# Mutations in a minibinder against an MJ1316 domain protein

The target is the MJ1316 RNA cyclic group end recognition domain-containing protein from Pseudomonadota.

Target sequence: MIPLHELLSRIYWDPEFGRGEFRIGYLDHLRDGLVYVSLHEMRPEAGSHSCFEVTDEEGIVHSVPYHRVKEVWKDGALIWRREH

Starting binder: LSALERRYARLSDGEAERSVQAFLARLAGAESLNARLMRQGIRREREAFLSAVRAGDERGIRRTRRRFKRALAMADYMIDDVLARDRELRRRAQ

Structure prediction before any mutation:
Amino acid sequence: MIPLHELLSRIYWDPEFGRGEFRIGYLDHLRDGLVYVSLHEMRPEAGSHSCFEVTDEEGIVHSVPYHRVKEVWKDGALIWRREH
Amino acid sequence: LSALERRYARLSDGEAERSVQAFLARLAGAESLNARLMRQGIRREREAFLSAVRAGDERGIRRTRRRFKRALAMADYMIDDVLARDRELRRRAQ
């Protein structure tokens, strides 16, 4: 399984692979199961290398820690899953 | 905007060009897919900006300058991880 940061780097820098609808599934302590957020814009996180930012459909910016990400989907297909 | 994005947004065009050369120098020996993609992406955004300048396209210059500097900020954020992974993959191929 490739590291998450390697996948995210490819999504950003590969104009063909990065084209598409990406969704991130992460654990939220307030819910049973994963919360899914659409990746609209990847932006660097200030002061830490352990998070990245995504913008939801309402335009709200979320800071998502890498260790909480469990799944990445591209165009409705699972392309990455964290092993336990 | 993050501090990193603000830093790159404030660069002069000459400072941005020097940053390109520094990133490309760090990436010069790297062979992994993501190292190649980062080099290509930096060069692509730089060329889009320079092309707009040559054409005198004032709206295009503003748009491509902003995109170019944002790409440099993202390169700054990711390059250490990209190079570390490149070294790991090369070790596995030996």

Every structure and every effect on binding described here was computed, and none was measured.

1. The first candidate changed the binder's Leu37 to Ile, Arg70 to Lys and Arg85 to Asn, and predicted affinity fell sharply. In helix 2, Ile37 kept leucine's contacts with target Trp13 and Asp14 and added Arg10, which binder Asn34 no longer touched. In helix 3, Lys70 stayed as peripheral as the arginine, while Asn85 left target Pro3 and traded a salt bridge with target Glu6 for a hydrogen bond. Either site could have contributed.

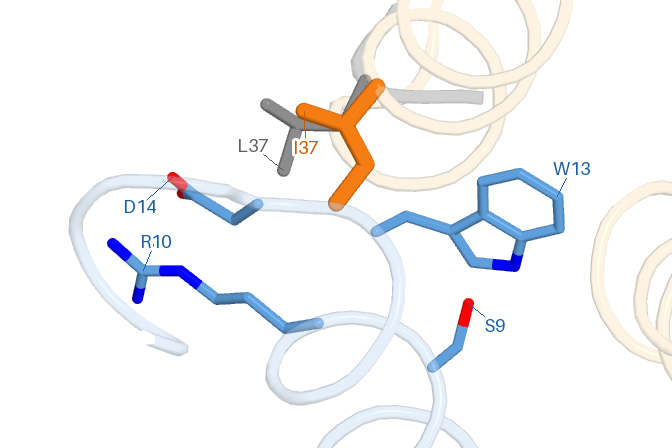
Leu37 to Ile, with the old side chain in gray, the new in orange, and target Ser9, Arg10, Trp13 and Asp14 in blue. Only one of the repeated predictions is pictured each time, with dashes for its possible hydrogen bonds; the text counts only contacts that most of the models share.

2. Asn34 to His, in helix 2, came out far behind the starting design in the prediction. Asparagine had donated a hydrogen bond to the backbone of target Glu6 and rested against Arg10. Histidine touched both without making that bond, and binder Leu33 lost target Arg10. The ring probably could not put a donor where the small amide had.

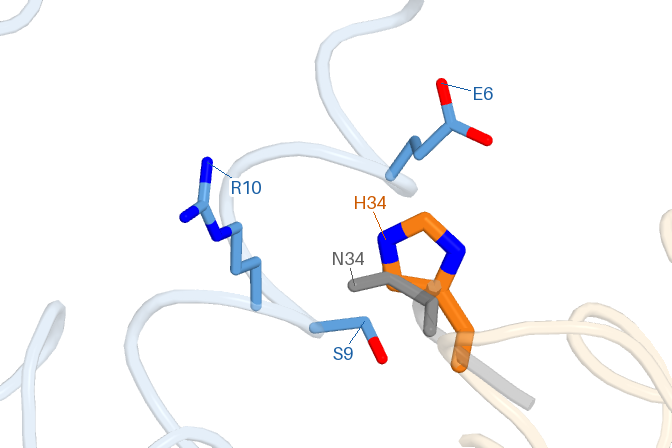
Asn34 to His beside target Glu6, Ser9 and Arg10.

3. Asn34 to Asp was predicted to be very damaging, and the complex could not be modelled reliably. Aspartate has nearly the shape of asparagine, but it lacks the hydrogen bond donor and would bring negative charge near target Glu6, which likely explains the result.

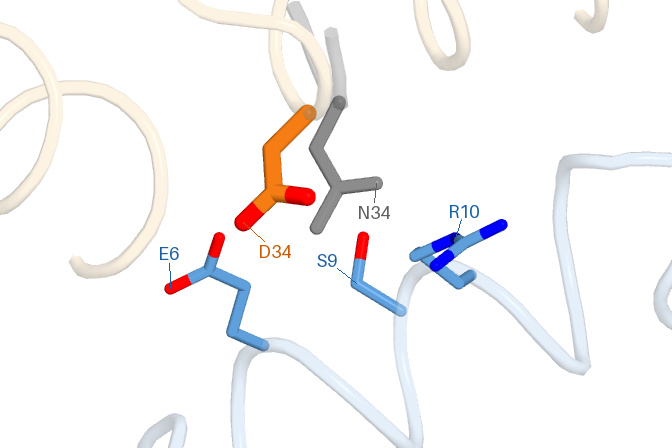
Asn34 to Asp with target Glu6, Ser9 and Arg10.

4. For Asn34 to Gln, Gly41 to Val and Ala75 to Leu together, the predicted effect was strongly negative. No trustworthy arrangement emerged. Binder Gly41 had grazed target Trp13 and binder Ala75 had lain against it, so larger side chains may have crowded the indole. The longer glutamine may also have overshot the backbone of target Glu6.

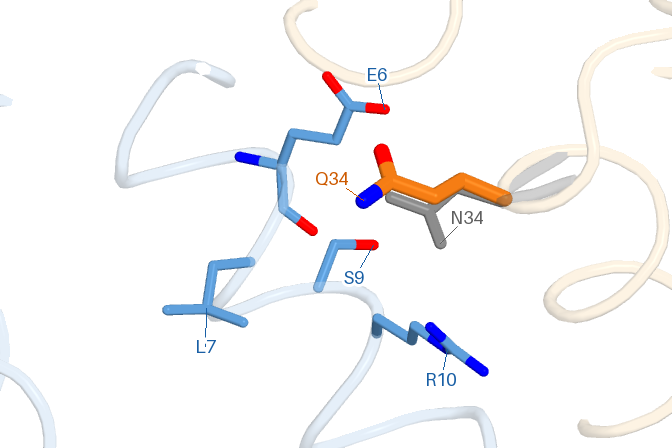
Asn34 to Gln, overlaid on the earlier design's pose, near target Glu6, Leu7, Ser9 and Arg10.

5. Predicted affinity fell with Arg44 to Ile, in helix 2. The long arginine had reached target Pro15, whereas isoleucine, perhaps too short, found no lasting partner. Binder Tyr77 picked up target His49, but helix 1 lost contacts with target Arg43 and Pro44, including the salt bridge from binder Glu5.

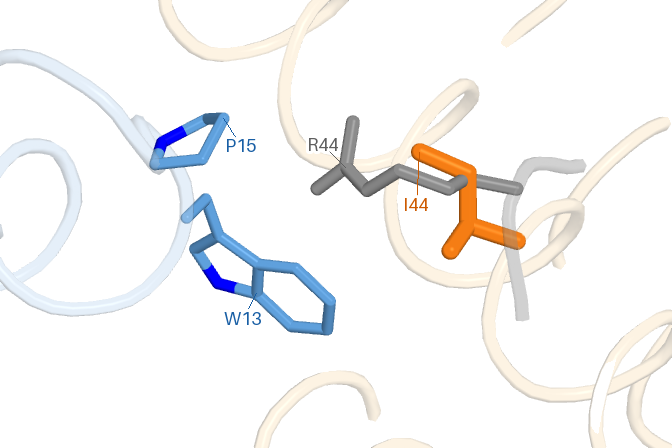
Arg44 to Ile near target Trp13 and Pro15.

6. Ser2 to Leu, at the start of helix 1, was predicted to be harmful. Serine had brushed target Pro44 and Ala46, and leucine brushed only Ala46. Binder Leu4 and Glu5 came away from target Pro44, and binder Met74 from target Met42. Serine often caps a helix, so its loss may have unsettled this end.

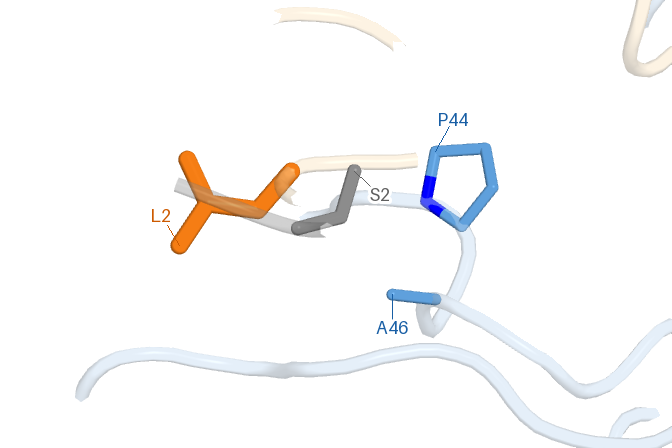
Ser2 to Leu beside target Pro44 and Ala46.

7. With Asn34 to Pro, the candidate came out behind in the prediction. Proline touched target Glu6 but had no donor for its backbone, and binder Leu37 shifted from target Trp13 toward Arg10. The missing hydrogen bond was again a plausible cause, although the penalty was smaller than with histidine or aspartate.

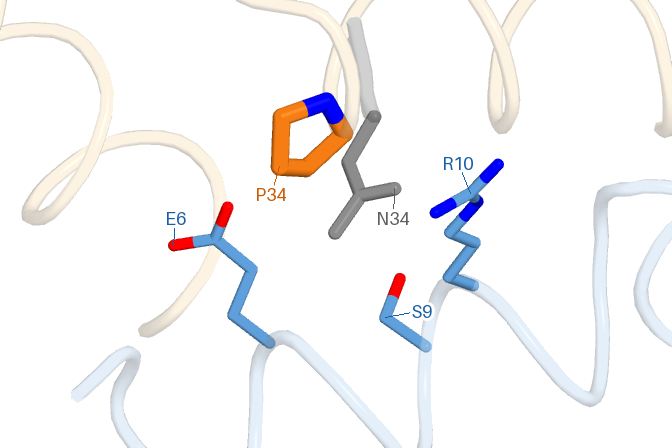
Asn34 to Pro with target Glu6, Ser9 and Arg10.

8. Ala3 to Ile, in helix 1, was predicted to be harmless but brought no gain. It turned a glancing contact with target Ala46 into a fuller one, which apparently mattered little at the rim of the interface. The starting design remained the incumbent.

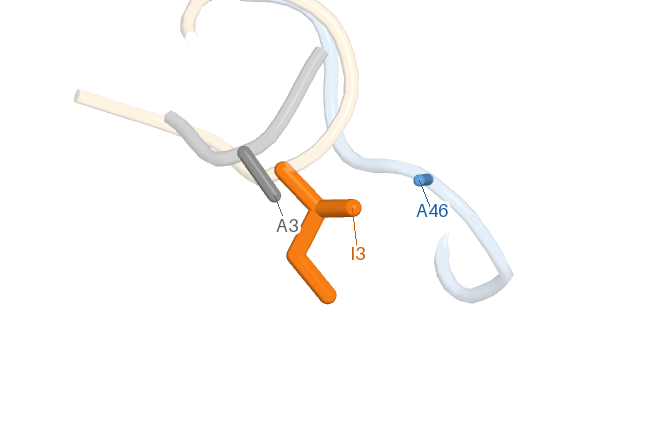
Ala3 to Ile next to target Ala46.

9. The predicted effect of Met78 to Phe, in helix 3, was negative. Methionine had lain against Ser9 and Trp13 on the target's helix, while phenylalanine met Leu8 and Ser9. Binder Met74 lost target Trp13 and Arg43, though binder Arg70 gained a hydrogen bond to the backbone of target Met42. A rigid ring presumably fitted this space less well than a flexible chain.

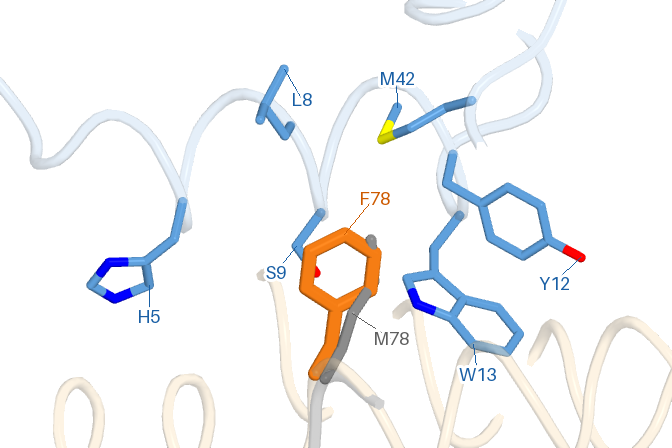
Met78 to Phe among target His5, Leu8, Ser9, Tyr12, Trp13 and Met42.

10. Arg70 to His, Tyr77 to Phe and Arg85 to Tyr, all in helix 3, raised predicted affinity and gave a new incumbent. His70 settled against target Tyr12 and Arg43, where arginine had only skimmed Tyr12 and Glu41. Phe77 gave up hydrogen bonds to target Tyr66 and the Cys51 backbone, kept Pro44 and added Glu45 and Phe52. Tyr85 still covered target Pro3 and Glu6, without the salt bridge. Binder Asn34 gained a further hydrogen bond to target Glu6, while binder Met74 lost target Trp13 and binder Glu5 came close to target Glu53. Ring packing may have outweighed the lost polar bonds, but no single mutation could be credited.

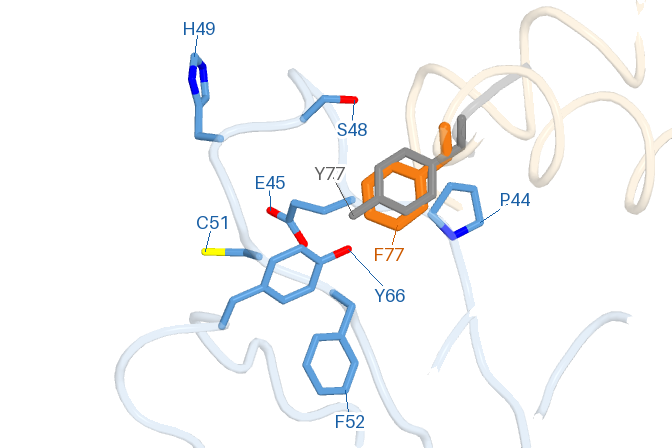
Tyr77 to Phe among target Pro44, Glu45, His49, Cys51, Phe52 and Tyr66.

11. Leu33 to Glu, Met38 to Phe and Met74 to Ile put the candidate far behind the new incumbent in the prediction. Glu33 lost leucine's contact with target Arg10 despite their opposite charges, and binder Asn34 lost target Ser9 and Arg10. Phe38 still touched target Trp13. Met74 had spanned from the target's Tyr12 to its strand at Met42, Arg43 and Pro44; the shorter Ile74 gained Trp13 but let go of Met42 and Arg43. Both helices thus seemed to lose some grip.

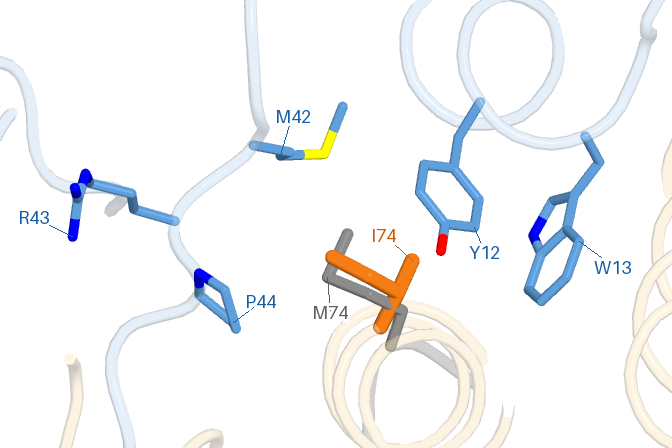
Met74 to Ile with target Tyr12, Trp13, Met42, Arg43 and Pro44.

12. Combining Ser2 to Tyr, Ala73 to Val and Met74 to Val was predicted to be very harmful. Tyr2 replaced serine's hydrogen bond to the backbone of target Pro44 with one to Glu53, and binder Leu4 and Glu5 lost contacts on that target strand. Val73 pressed more closely on target Pro44, but Val74 reached only target Tyr12 and Trp13. The shortfall resembled that of isoleucine, suggesting that position 74 needed length, though neither was tested alone.

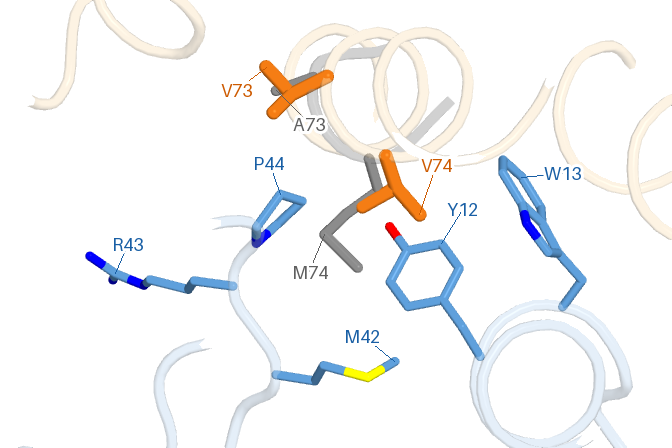
Met74 to Val and Ala73 to Val with target Tyr12, Trp13, Met42, Arg43 and Pro44.

13. Predicted affinity dropped steeply with Leu33 to Ile, Arg44 to Pro and Asp81 to Leu, and the binder could not be placed with any certainty. The original residues had touched target Arg10, Pro15 and His5, respectively. Proline may have distorted helix 2, and leucine removed a polar partner for target His5, but their shares of the loss could not be separated.

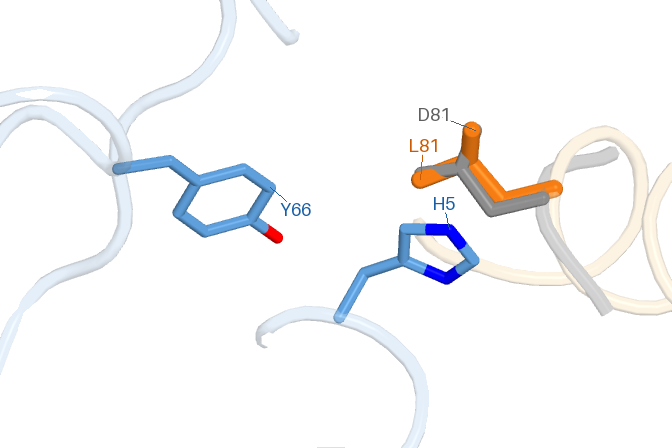
Asp81 to Leu, superposed on the earlier design's pose, near target His5 and Tyr66.

14. Glu5 to Arg, in helix 1, was predicted to be advantageous, and this candidate became the incumbent. Glutamate had touched target Pro44 and formed a salt bridge with Arg43, but had also sat near the like charge of Glu53. Arginine made no persistent contact, and binder Ser2 and Leu4 also left target Pro44. In helix 3, His70 moved from target Tyr12 to Glu41, Ala73 met target Pro44, and Phe77 gained target His49. Relief of repulsion or better seating of helix 3 might explain the gain.

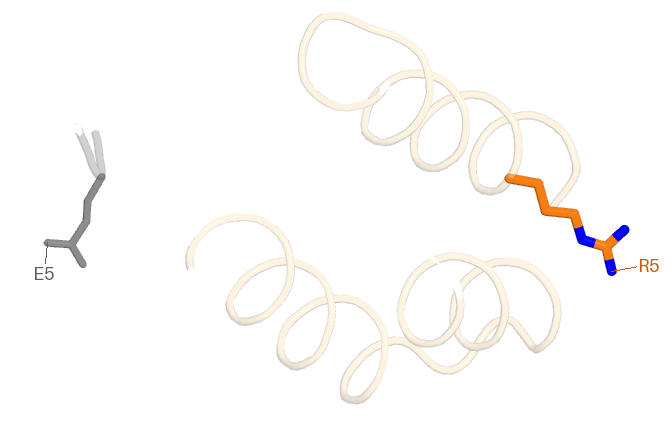
Glu5 to Arg, with the old binder laid onto the new pose and no target residue near enough to draw.

15. Leu37 to Ile, now on its own, lowered predicted affinity. As in the first candidate, isoleucine kept target Trp13 and Asp14 and added Arg10, and this time binder Asn34 lost both target Ser9 and Arg10. Branching close to the backbone may have disturbed that neighbour, one helical turn away.

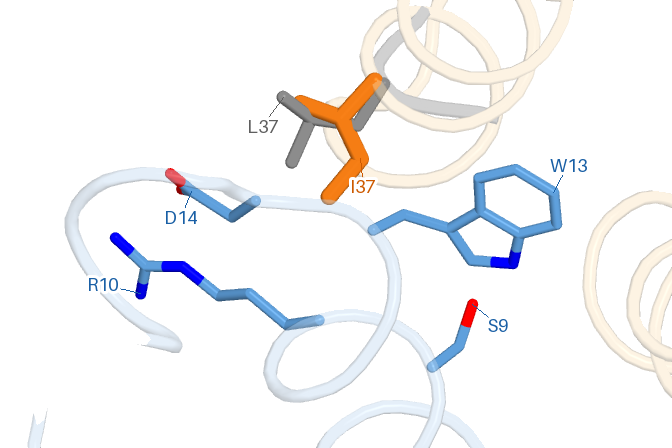
Leu37 to Ile beside target Ser9, Arg10, Trp13 and Asp14.

16. The predicted effect of Asn34 to Gln, Phe77 to Ile and Asp81 to Glu was heavily negative, with no dependable model of the complex. The mutations lengthened the residues facing target Glu6 and His5 and removed the ring that had met target Pro44, His49, Phe52 and Tyr66. Gln34 was shared with the fourth candidate, making it a suspect, but it was never isolated.

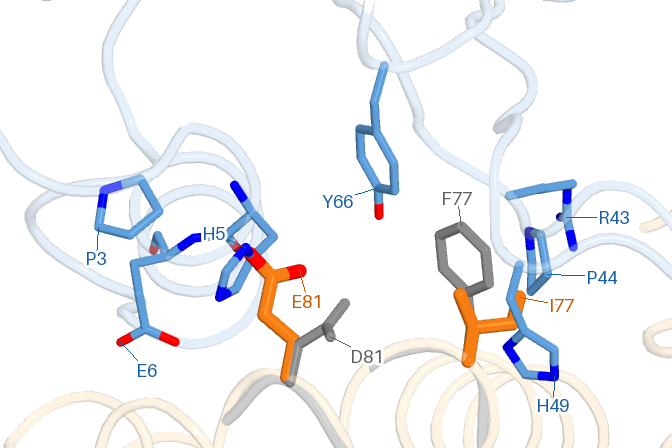
Phe77 to Ile and Asp81 to Glu, overlaid on the earlier design's pose, with target His5, Pro44, His49 and Tyr66.

17. Reverting His70 to Arg was predicted to be damaging. Histidine had rested against target Glu41 and Arg43 and made a hydrogen bond to the Met42 backbone. Arginine formed a salt bridge with target Glu41 but lost the other contacts, suggesting that a close fit along the strand was worth more than the charge pair.

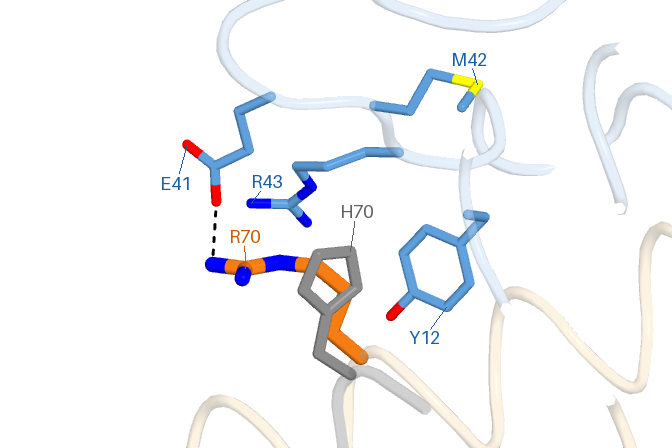
His70 to Arg with target Tyr12, Glu41, Met42 and Arg43.

18. Leu33 to Glu, Leu37 to Arg and Met74 to Arg came out far behind in the prediction, and no convincing pose was found. Charges replaced hydrophobic side chains that had covered the target's Arg10, Trp13 and the stretch from Tyr12 to Pro44. Burying them would probably be costly, especially with the new arginines near target Arg10 and Arg43.

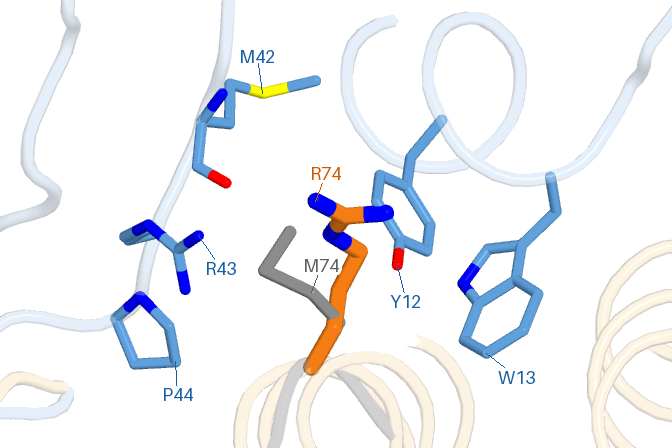
Met74 to Arg, superposed on the earlier design's pose, among target Tyr12, Trp13, Met42, Arg43 and Pro44.

The best design was candidate 14, carrying Glu5 to Arg, Arg70 to His, Tyr77 to Phe and Arg85 to Tyr. Its interface was modelled with confidence, and it came out far ahead of the starting design in the prediction.

Final binder: LSALRRRYARLSDGEAERSVQAFLARLAGAESLNARLMRQGIRREREAFLSAVRAGDERGIRRTRRRFKHALAMADFMIDDVLAYDRELRRRAQ

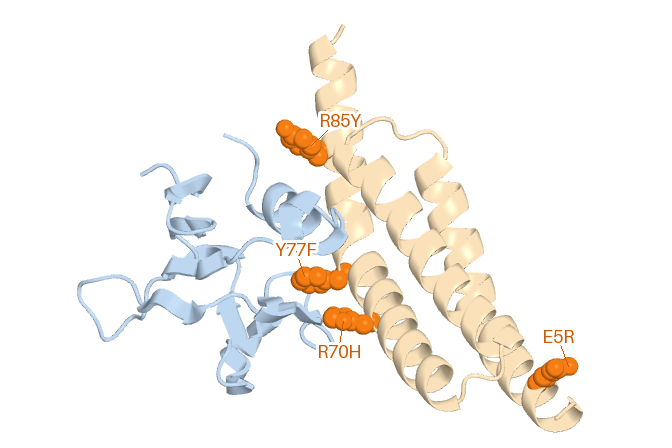
The whole final complex, with the target in pale blue, the binder in pale orange and the side chains that differ from the start as orange spheres.

For this target, the predictions favor a binder that grips through helices 2 and 3. Asn34 supplies a short, neutral donor to target Glu6, with Leu33 beside target Arg10. Binder Leu37, Met38, Ile42, Ala71 and Ala75 give target Trp13 a hydrophobic surround, probably best kept small at 71 and 75. Flexible methionines suit position 74, which spans target Tyr12 and the strand, and position 78, against target Leu8 and Ser9.

The predictions also favor binder His70 along target Glu41 to Arg43, and arginine over glutamate at binder position 5. Phe77 near target Pro44 and Phe52, and Tyr85 over target Pro3 and Glu6, belong to the best design, though neither was tested alone; nor was Asp81, which faces target His5. The mutations to avoid are replacement of Asn34, isoleucine at 37 or 44, leucine at 2 and phenylalanine at 78. Short, branched residues at 74 and charges in the hydrophobic patch also look unfavorable, on the weaker evidence of combined mutations.